# Nanobody replacements against methylated-DNA--protein-cysteine methyltransferase

The target is methylated-DNA--protein-cysteine methyltransferase, possibly a single domain of it.

Target sequence: MAVTQYQERVYTLLRQIPSGKVSSYAALSKALDSSPRAVGGALRRNPFAPEVPCHRIICADGSIGGFKGEPQDAPSGVNQTEKLRLLESEGVLFDERGQLLDTTRWWSEFEV

Starting nanobody, numbered sequentially rather than by an antibody scheme: QVQLAESGGGLVQPGGSLRLSCSASGGDFEDYAMGWYRQAPGKQRELVASISEYPVEITNYADSVKGRFTISRDNVEKRVYLEMNNLKPEDTAVYYCNAKLQGVNYWGQGTQVTVSS

All structures and binding effects here are a prediction model's estimates, and none has been measured.

## The CDR2 and CDR3 loops

Step 1 makes E53→M + L101→M in the binder's CDR2 and CDR3. The starting design, which is the current lead, has no reliably predicted pose, so neither old residue has assignable contacts. Given this pair, the model would expect diminished binding. The variant also lacks a reliable pose, leaving the result unexplained.

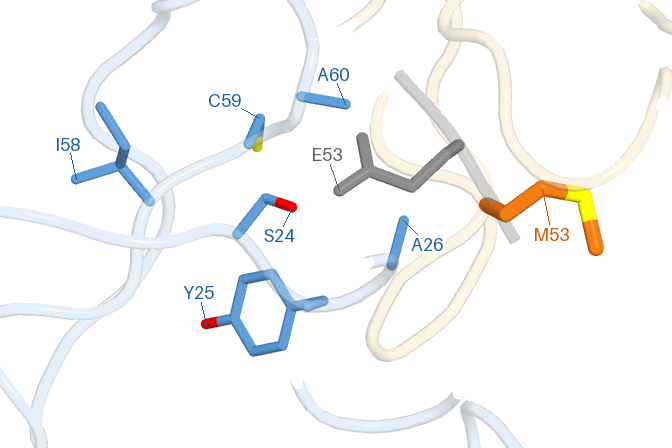
E53→M near target Y25, A26, C59 and A60, with the old side chain in gray, the new in orange and target residues in blue. Here and below, any dashes link polar atoms that lie close in one sampled model; the discussion ignores those that don't recur across predictions.

Step 2 builds S50→R from the current lead, exchanging a small CDR2 serine with no established partner for a long, positive side chain. The variant is predicted to be the weaker binder. Its placement remains uncertain.

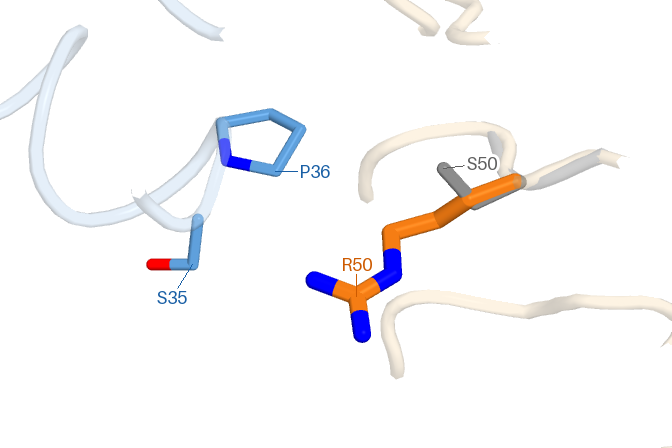
S50→R near target S35 and P36, with the old binder superposed on the new pose.

Step 3 applies L101→M + Q102→Y to adjacent CDR3 residues whose partners are likewise undefined. The pair is predicted to weaken binding, and no dependable interface emerges to show why.

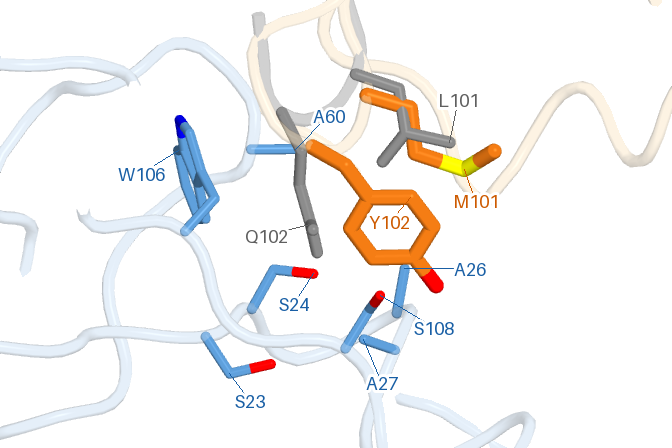
L101→M + Q102→Y near target S24, A26 and W106.

Step 4 combines P55→I + Q102→Y, enlarging an unplaced residue in each loop. The model expects diminished binding. With the pose still unresolved, neither replacement can be singled out.

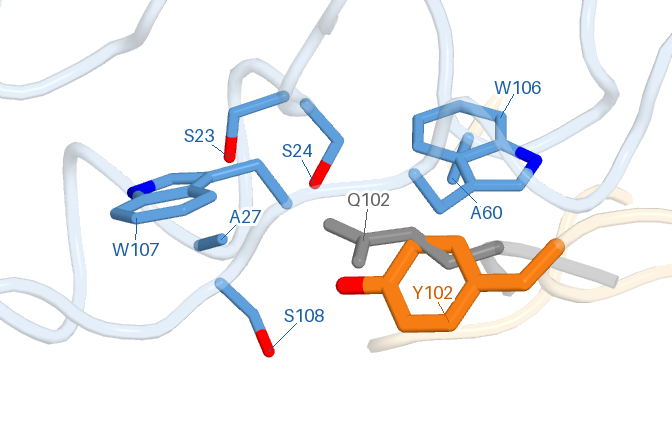
Q102→Y near target S23, S24 and W106.

Step 5 makes E53→D + Q102→L, shortening an acid and removing an amide, neither with known contacts. This variant is predicted to be the weaker binder, again without a trustworthy pose.

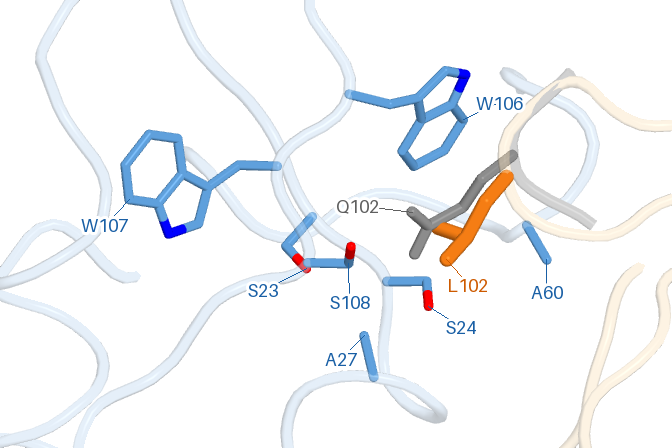
Q102→L near target S23, S24 and W106.

Step 6 shortens the two unplaced CDR3 residues with L101→A + Q102→D. The pair is predicted to weaken binding. It too gives no reliable contacts, and the starting design remains the current lead.

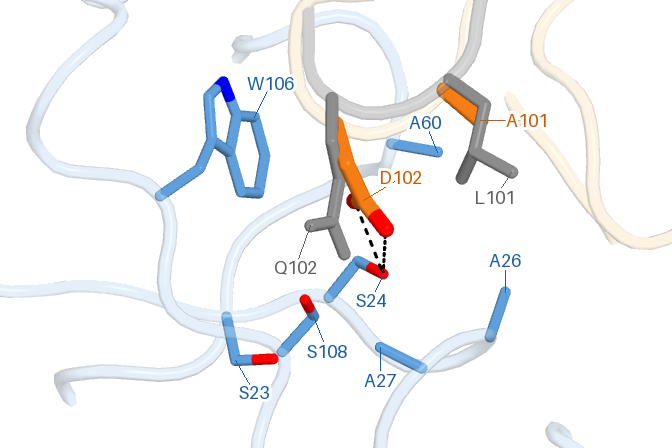
L101→A + Q102→D near target S24, A26 and W106.

## CDR1, CDR3 and the surface around target A26 and A60

Step 7 introduces D31→Y + G103→N in CDR1 and CDR3, where neither old residue has a defined partner. Given these replacements, the model would expect greatly improved binding, and the variant becomes the current lead.

A confident pose now appears. Binder Y31 rests against target A26, S29, K30 and P36 and hydrogen-bonds to the backbone of target S34, while binder N103 bonds to the backbone of target T103. Tyrosine plausibly suits this patch because its ring covers the surface while its hydroxyl reaches a polar partner. The step does not separate the two contributions.

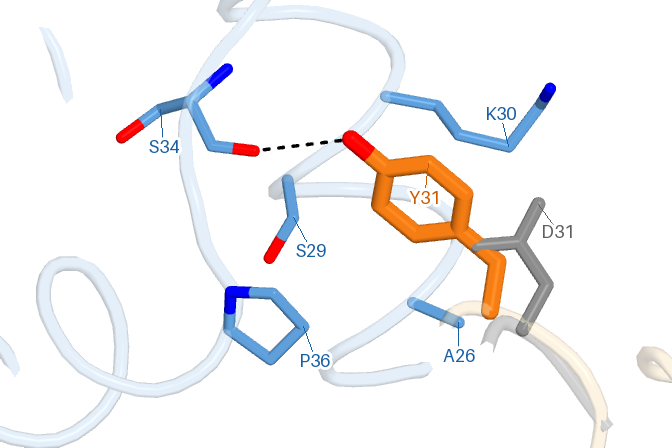
D31→Y beside target A26, S29, K30, S34 and P36.

Step 8 builds K100→W from the current lead, replacing a CDR3 lysine that lies against target D61. The variant is predicted to be a much weaker binder. Tryptophan still touches that aspartate, but the salt bridge between binder D63 and target R97 disappears. A flexible, positive side chain probably suits the acidic neighbor better than a bulky, neutral ring.

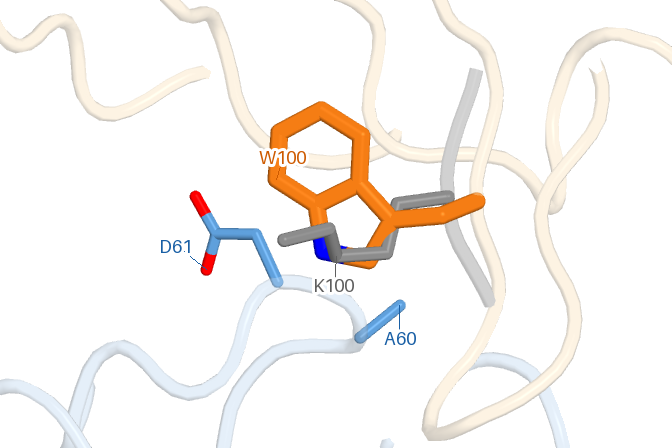
K100→W beside target A60 and D61.

Step 9 makes L101→R + N103→F. The old leucine contacts target A26, and the asparagine bonds to the backbone of target T103. The pair is predicted to weaken binding severely, and the model can no longer place the binder reliably. Putting a charge at a nonpolar contact and removing a hydrogen-bonding amide are both possible causes.

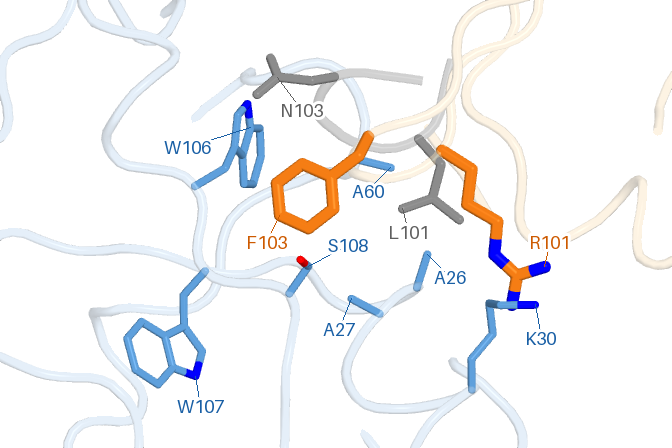
L101→R + N103→F near target A26, K30 and W106, with the variant superposed on the earlier design's pose.

Step 10 applies Y31→D + Q102→E. Binder Y31 covers the patch from target A26 to P36. Binder Q102 hydrogen-bonds to the side chains of target S23 and S24 and the backbones of S24 and W107, rests against S24 and W106, and pairs its own backbone with that of target A60.

The model expects greatly diminished binding, and the pose becomes uncertain. Aspartate cannot cover the tyrosine's surface and glutamate lacks glutamine's side-chain hydrogen-bond donor, so either change could contribute.

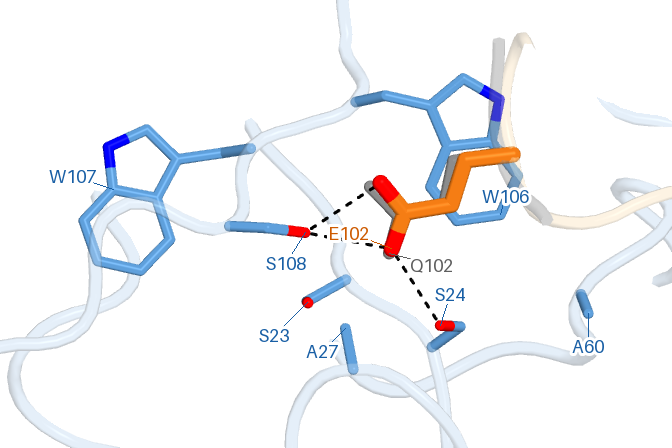
Q102→E near target S23, S24, W106 and W107.

Step 11 builds Y31→R alone, replacing the ring that lies on target A26, S29, K30 and P36. The variant is predicted to be the weaker binder. Arginine keeps contact with target A26 and K30, retains the bond to the S34 backbone and adds hydrogen bonds to S29. However, packing on target S29 and P36 is lost, as is the salt bridge from binder D28 to target K30. The added bonds apparently do not compensate for the ring, and a positive charge beside that lysine may be unfavorable.

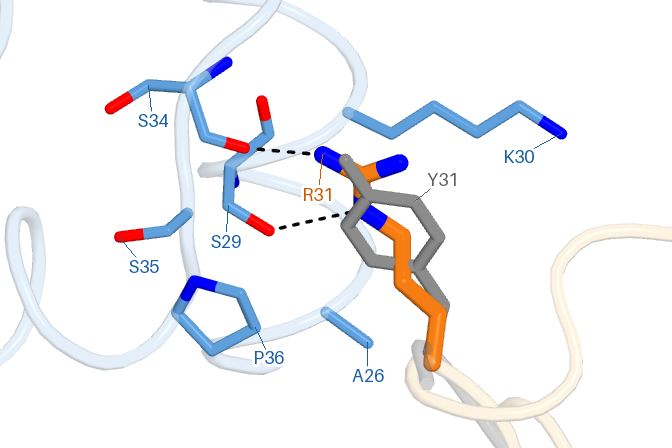
Y31→R beside target S29, K30, S34 and P36.

Step 12 makes L101→V + Q102→E, altering the leucine on target A26 and the glutamine bonded to target S23, S24 and W107. The pair is predicted to weaken binding. The shorter valine only grazes target S24, A26 and A60. Glutamate keeps the contacts with target S24, W106 and A60 but loses the bonds to S23 and W107. Because a pose survives with glutamate here, the larger loss in step 10 probably owes much to removing binder Y31.

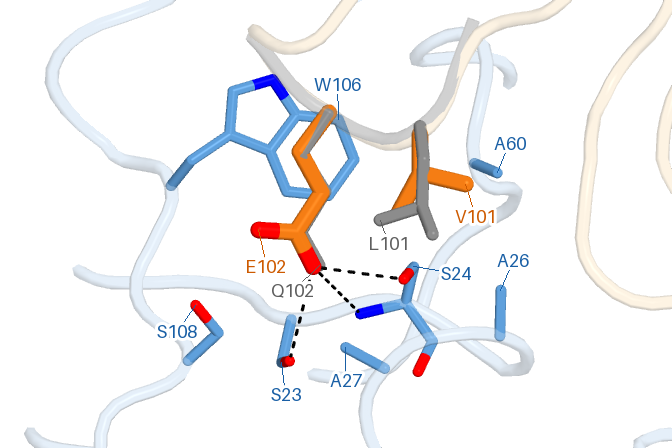
L101→V + Q102→E beside target S23, S24, A26 and W106.

Step 13 changes the same glutamine alone, with Q102→T. Given this replacement, the model would expect greatly diminished binding. Threonine retains the backbone pairing with target A60 and contact with W106, but seems too short to reach the serines. The links from binder D63 to target R97 and from binder N103 to target T103 also disappear. New packing of binder E53 on target Y25, and of binder Y54 on target P36 and R37, does not offset these losses.

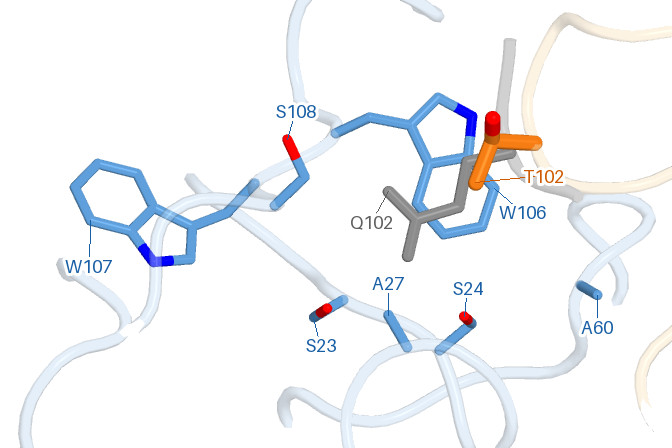
Q102→T beside target S23, S24, A60 and W106.

## The CDR2 face and the CDR3 contact with target S24

Step 14 builds I58→P + N103→D from the current lead. Binder I58 lies against target G65, Q72 and A74, and binder N103 bonds to the backbone of target T103. The variant is predicted to be a much weaker binder. Neither new residue holds a stable contact, and the pose moves, separating binder E53 from target C59 and binder P55 from target P36 and R37. Proline may distort CDR2, although the effect of the new aspartate cannot be separated from it.

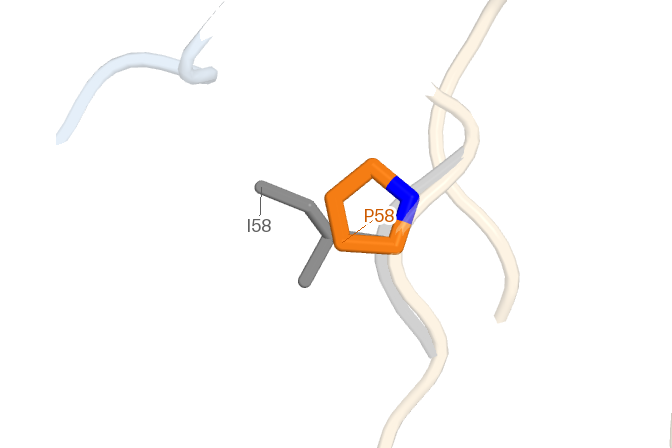
I58→P, with the old binder superposed on the new pose and no target residue close enough to draw.

Step 15 makes Q102→L, replacing the amide bonded to target S23, S24 and W107 with a hydrocarbon of similar size. This is predicted to weaken binding severely, and no reliable pose remains. The site appears to need hydrogen bonding as well as bulk.

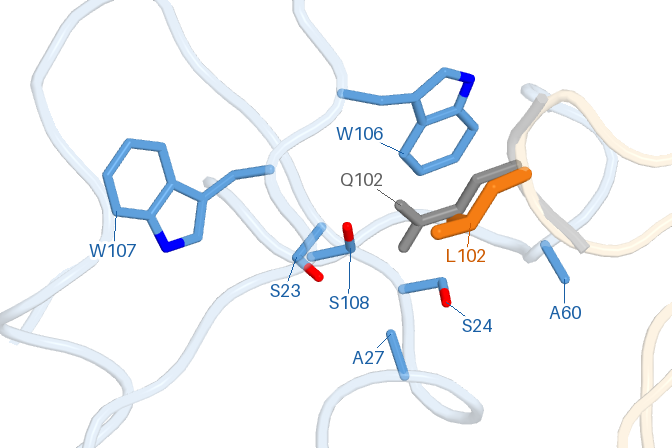
Q102→L near target S23, S24, W106 and W107.

Step 16 applies V56→G, removing a CDR2 side chain that touches target Y25. The model expects improved binding, and the variant becomes the current lead. Glycine makes no lasting contact itself. Binder E53 now packs against target Y25 and P36, and binder Y54 against target R37, while binder P55 leaves target P36. Less bulk or greater backbone freedom probably lets the neighboring residues settle more favorably.

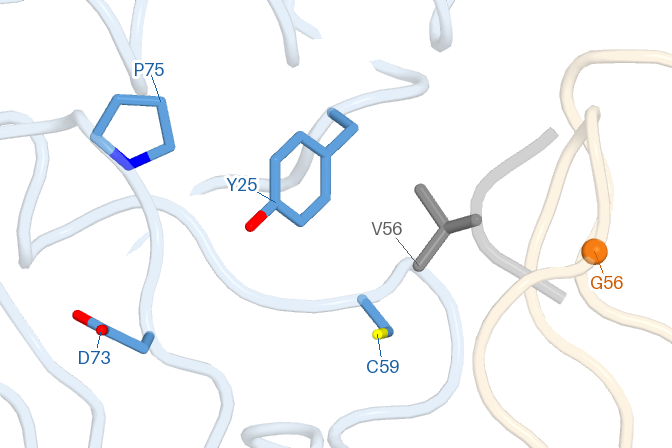
V56→G near target Y25, C59, D73 and P75.

Step 17 builds E57→I + I58→S from this lead, in which binder E57 only brushes target R44 and binder I58 rests on target C59 and G65. The variant is predicted to be the stronger binder and becomes the current lead.

Binder I57 lies against target Y25, G66 and P71 and forms a backbone-to-backbone hydrogen bond with target Q72, which binder S58 also touches and hydrogen-bonds. Binder Y54 gains contact with target Y25, P36 and G40, while binder E30 loses target P36. The pair plausibly matches a nonpolar side chain to the tyrosine and proline rings and a hydroxyl to the glutamine, though neither replacement is tested alone.

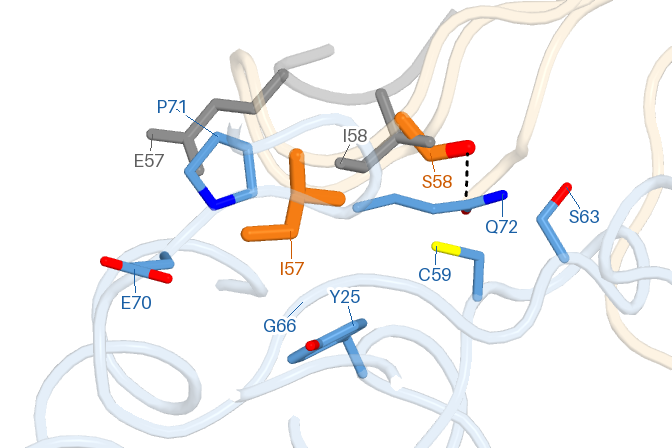
E57→I + I58→S beside target Y25, G66, P71 and Q72.

Step 18 makes Q102→L with the revised CDR2 in place. Here the glutamine bonds to target S23, S24 and the A60 backbone and rests against S24 and W106. The replacement is predicted to weaken binding severely, and the pose again becomes unreliable. The new CDR2 contacts apparently cannot substitute for this polar anchor.

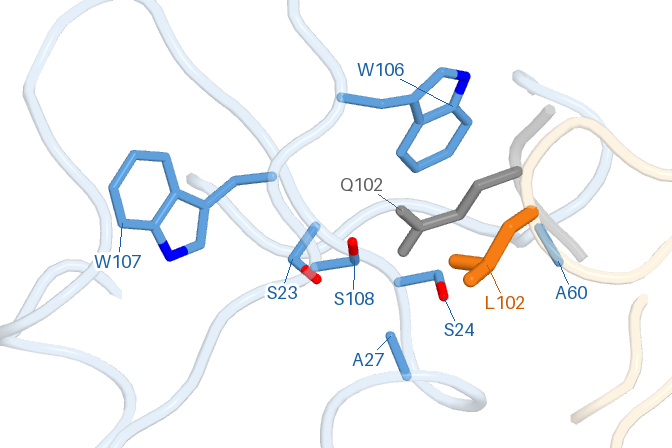
Q102→L near target S23, S24, A60 and W106.

## What the predictions favor at this interface

The best design comes from step 17 and carries D31→Y + V56→G + E57→I + I58→S + G103→N. It has a confidently modelled interface and is predicted to bind far better than the starting nanobody.

Final sequence: QVQLAESGGGLVQPGGSLRLSCSASGGDFEYYAMGWYRQAPGKQRELVASISEYPGISTNYADSVKGRFTISRDNVEKRVYLEMNNLKPEDTAVYYCNAKLQNVNYWGQGTQVTVSS

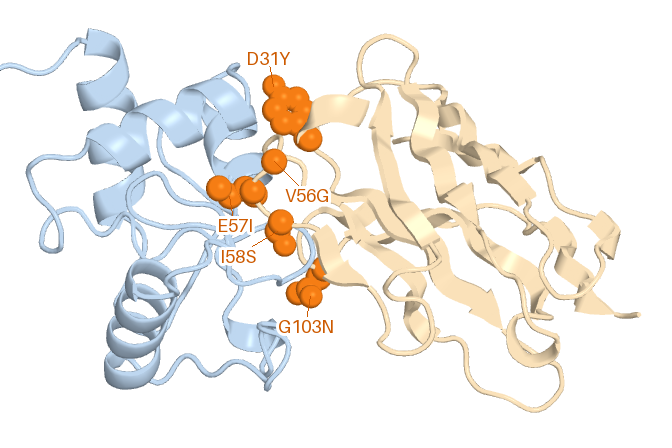
The final complex, with the target in pale blue, the binder in pale orange and side chains that differ from the start as orange spheres.

The predictions most clearly favor glutamine at binder position 102, long and polar enough to bond to target S23 and S24 while lying against W106. They also favor tyrosine at binder 31, covering target A26, S29, K30 and P36, and lysine at binder 100 beside target D61. Leucine at binder 101, on target A26, has less direct support because it never changes alone. Binder N103 is retained but has no clear contact in the final model.

In CDR2, the predictions favor glycine at 56, followed by a nonpolar residue at 57 against target Y25 and P71 and a small polar residue at 58 for target Q72. Binder E53 bonds to the backbones of target A26 and A60, and binder Y54 and P55 cover the region around target R37. Supporting links, not tested directly in this pose, run from binder D28, S50 and N60 to target K30, D61 and S63, respectively.

The predictions argue against threonine or leucine at binder 102, arginine at 31 and tryptophan at 100. Glutamate at 102, aspartate at 31, proline at 58, valine or arginine at 101, and phenylalanine or aspartate at 103 also warrant caution, although the evidence against them comes only from paired replacements.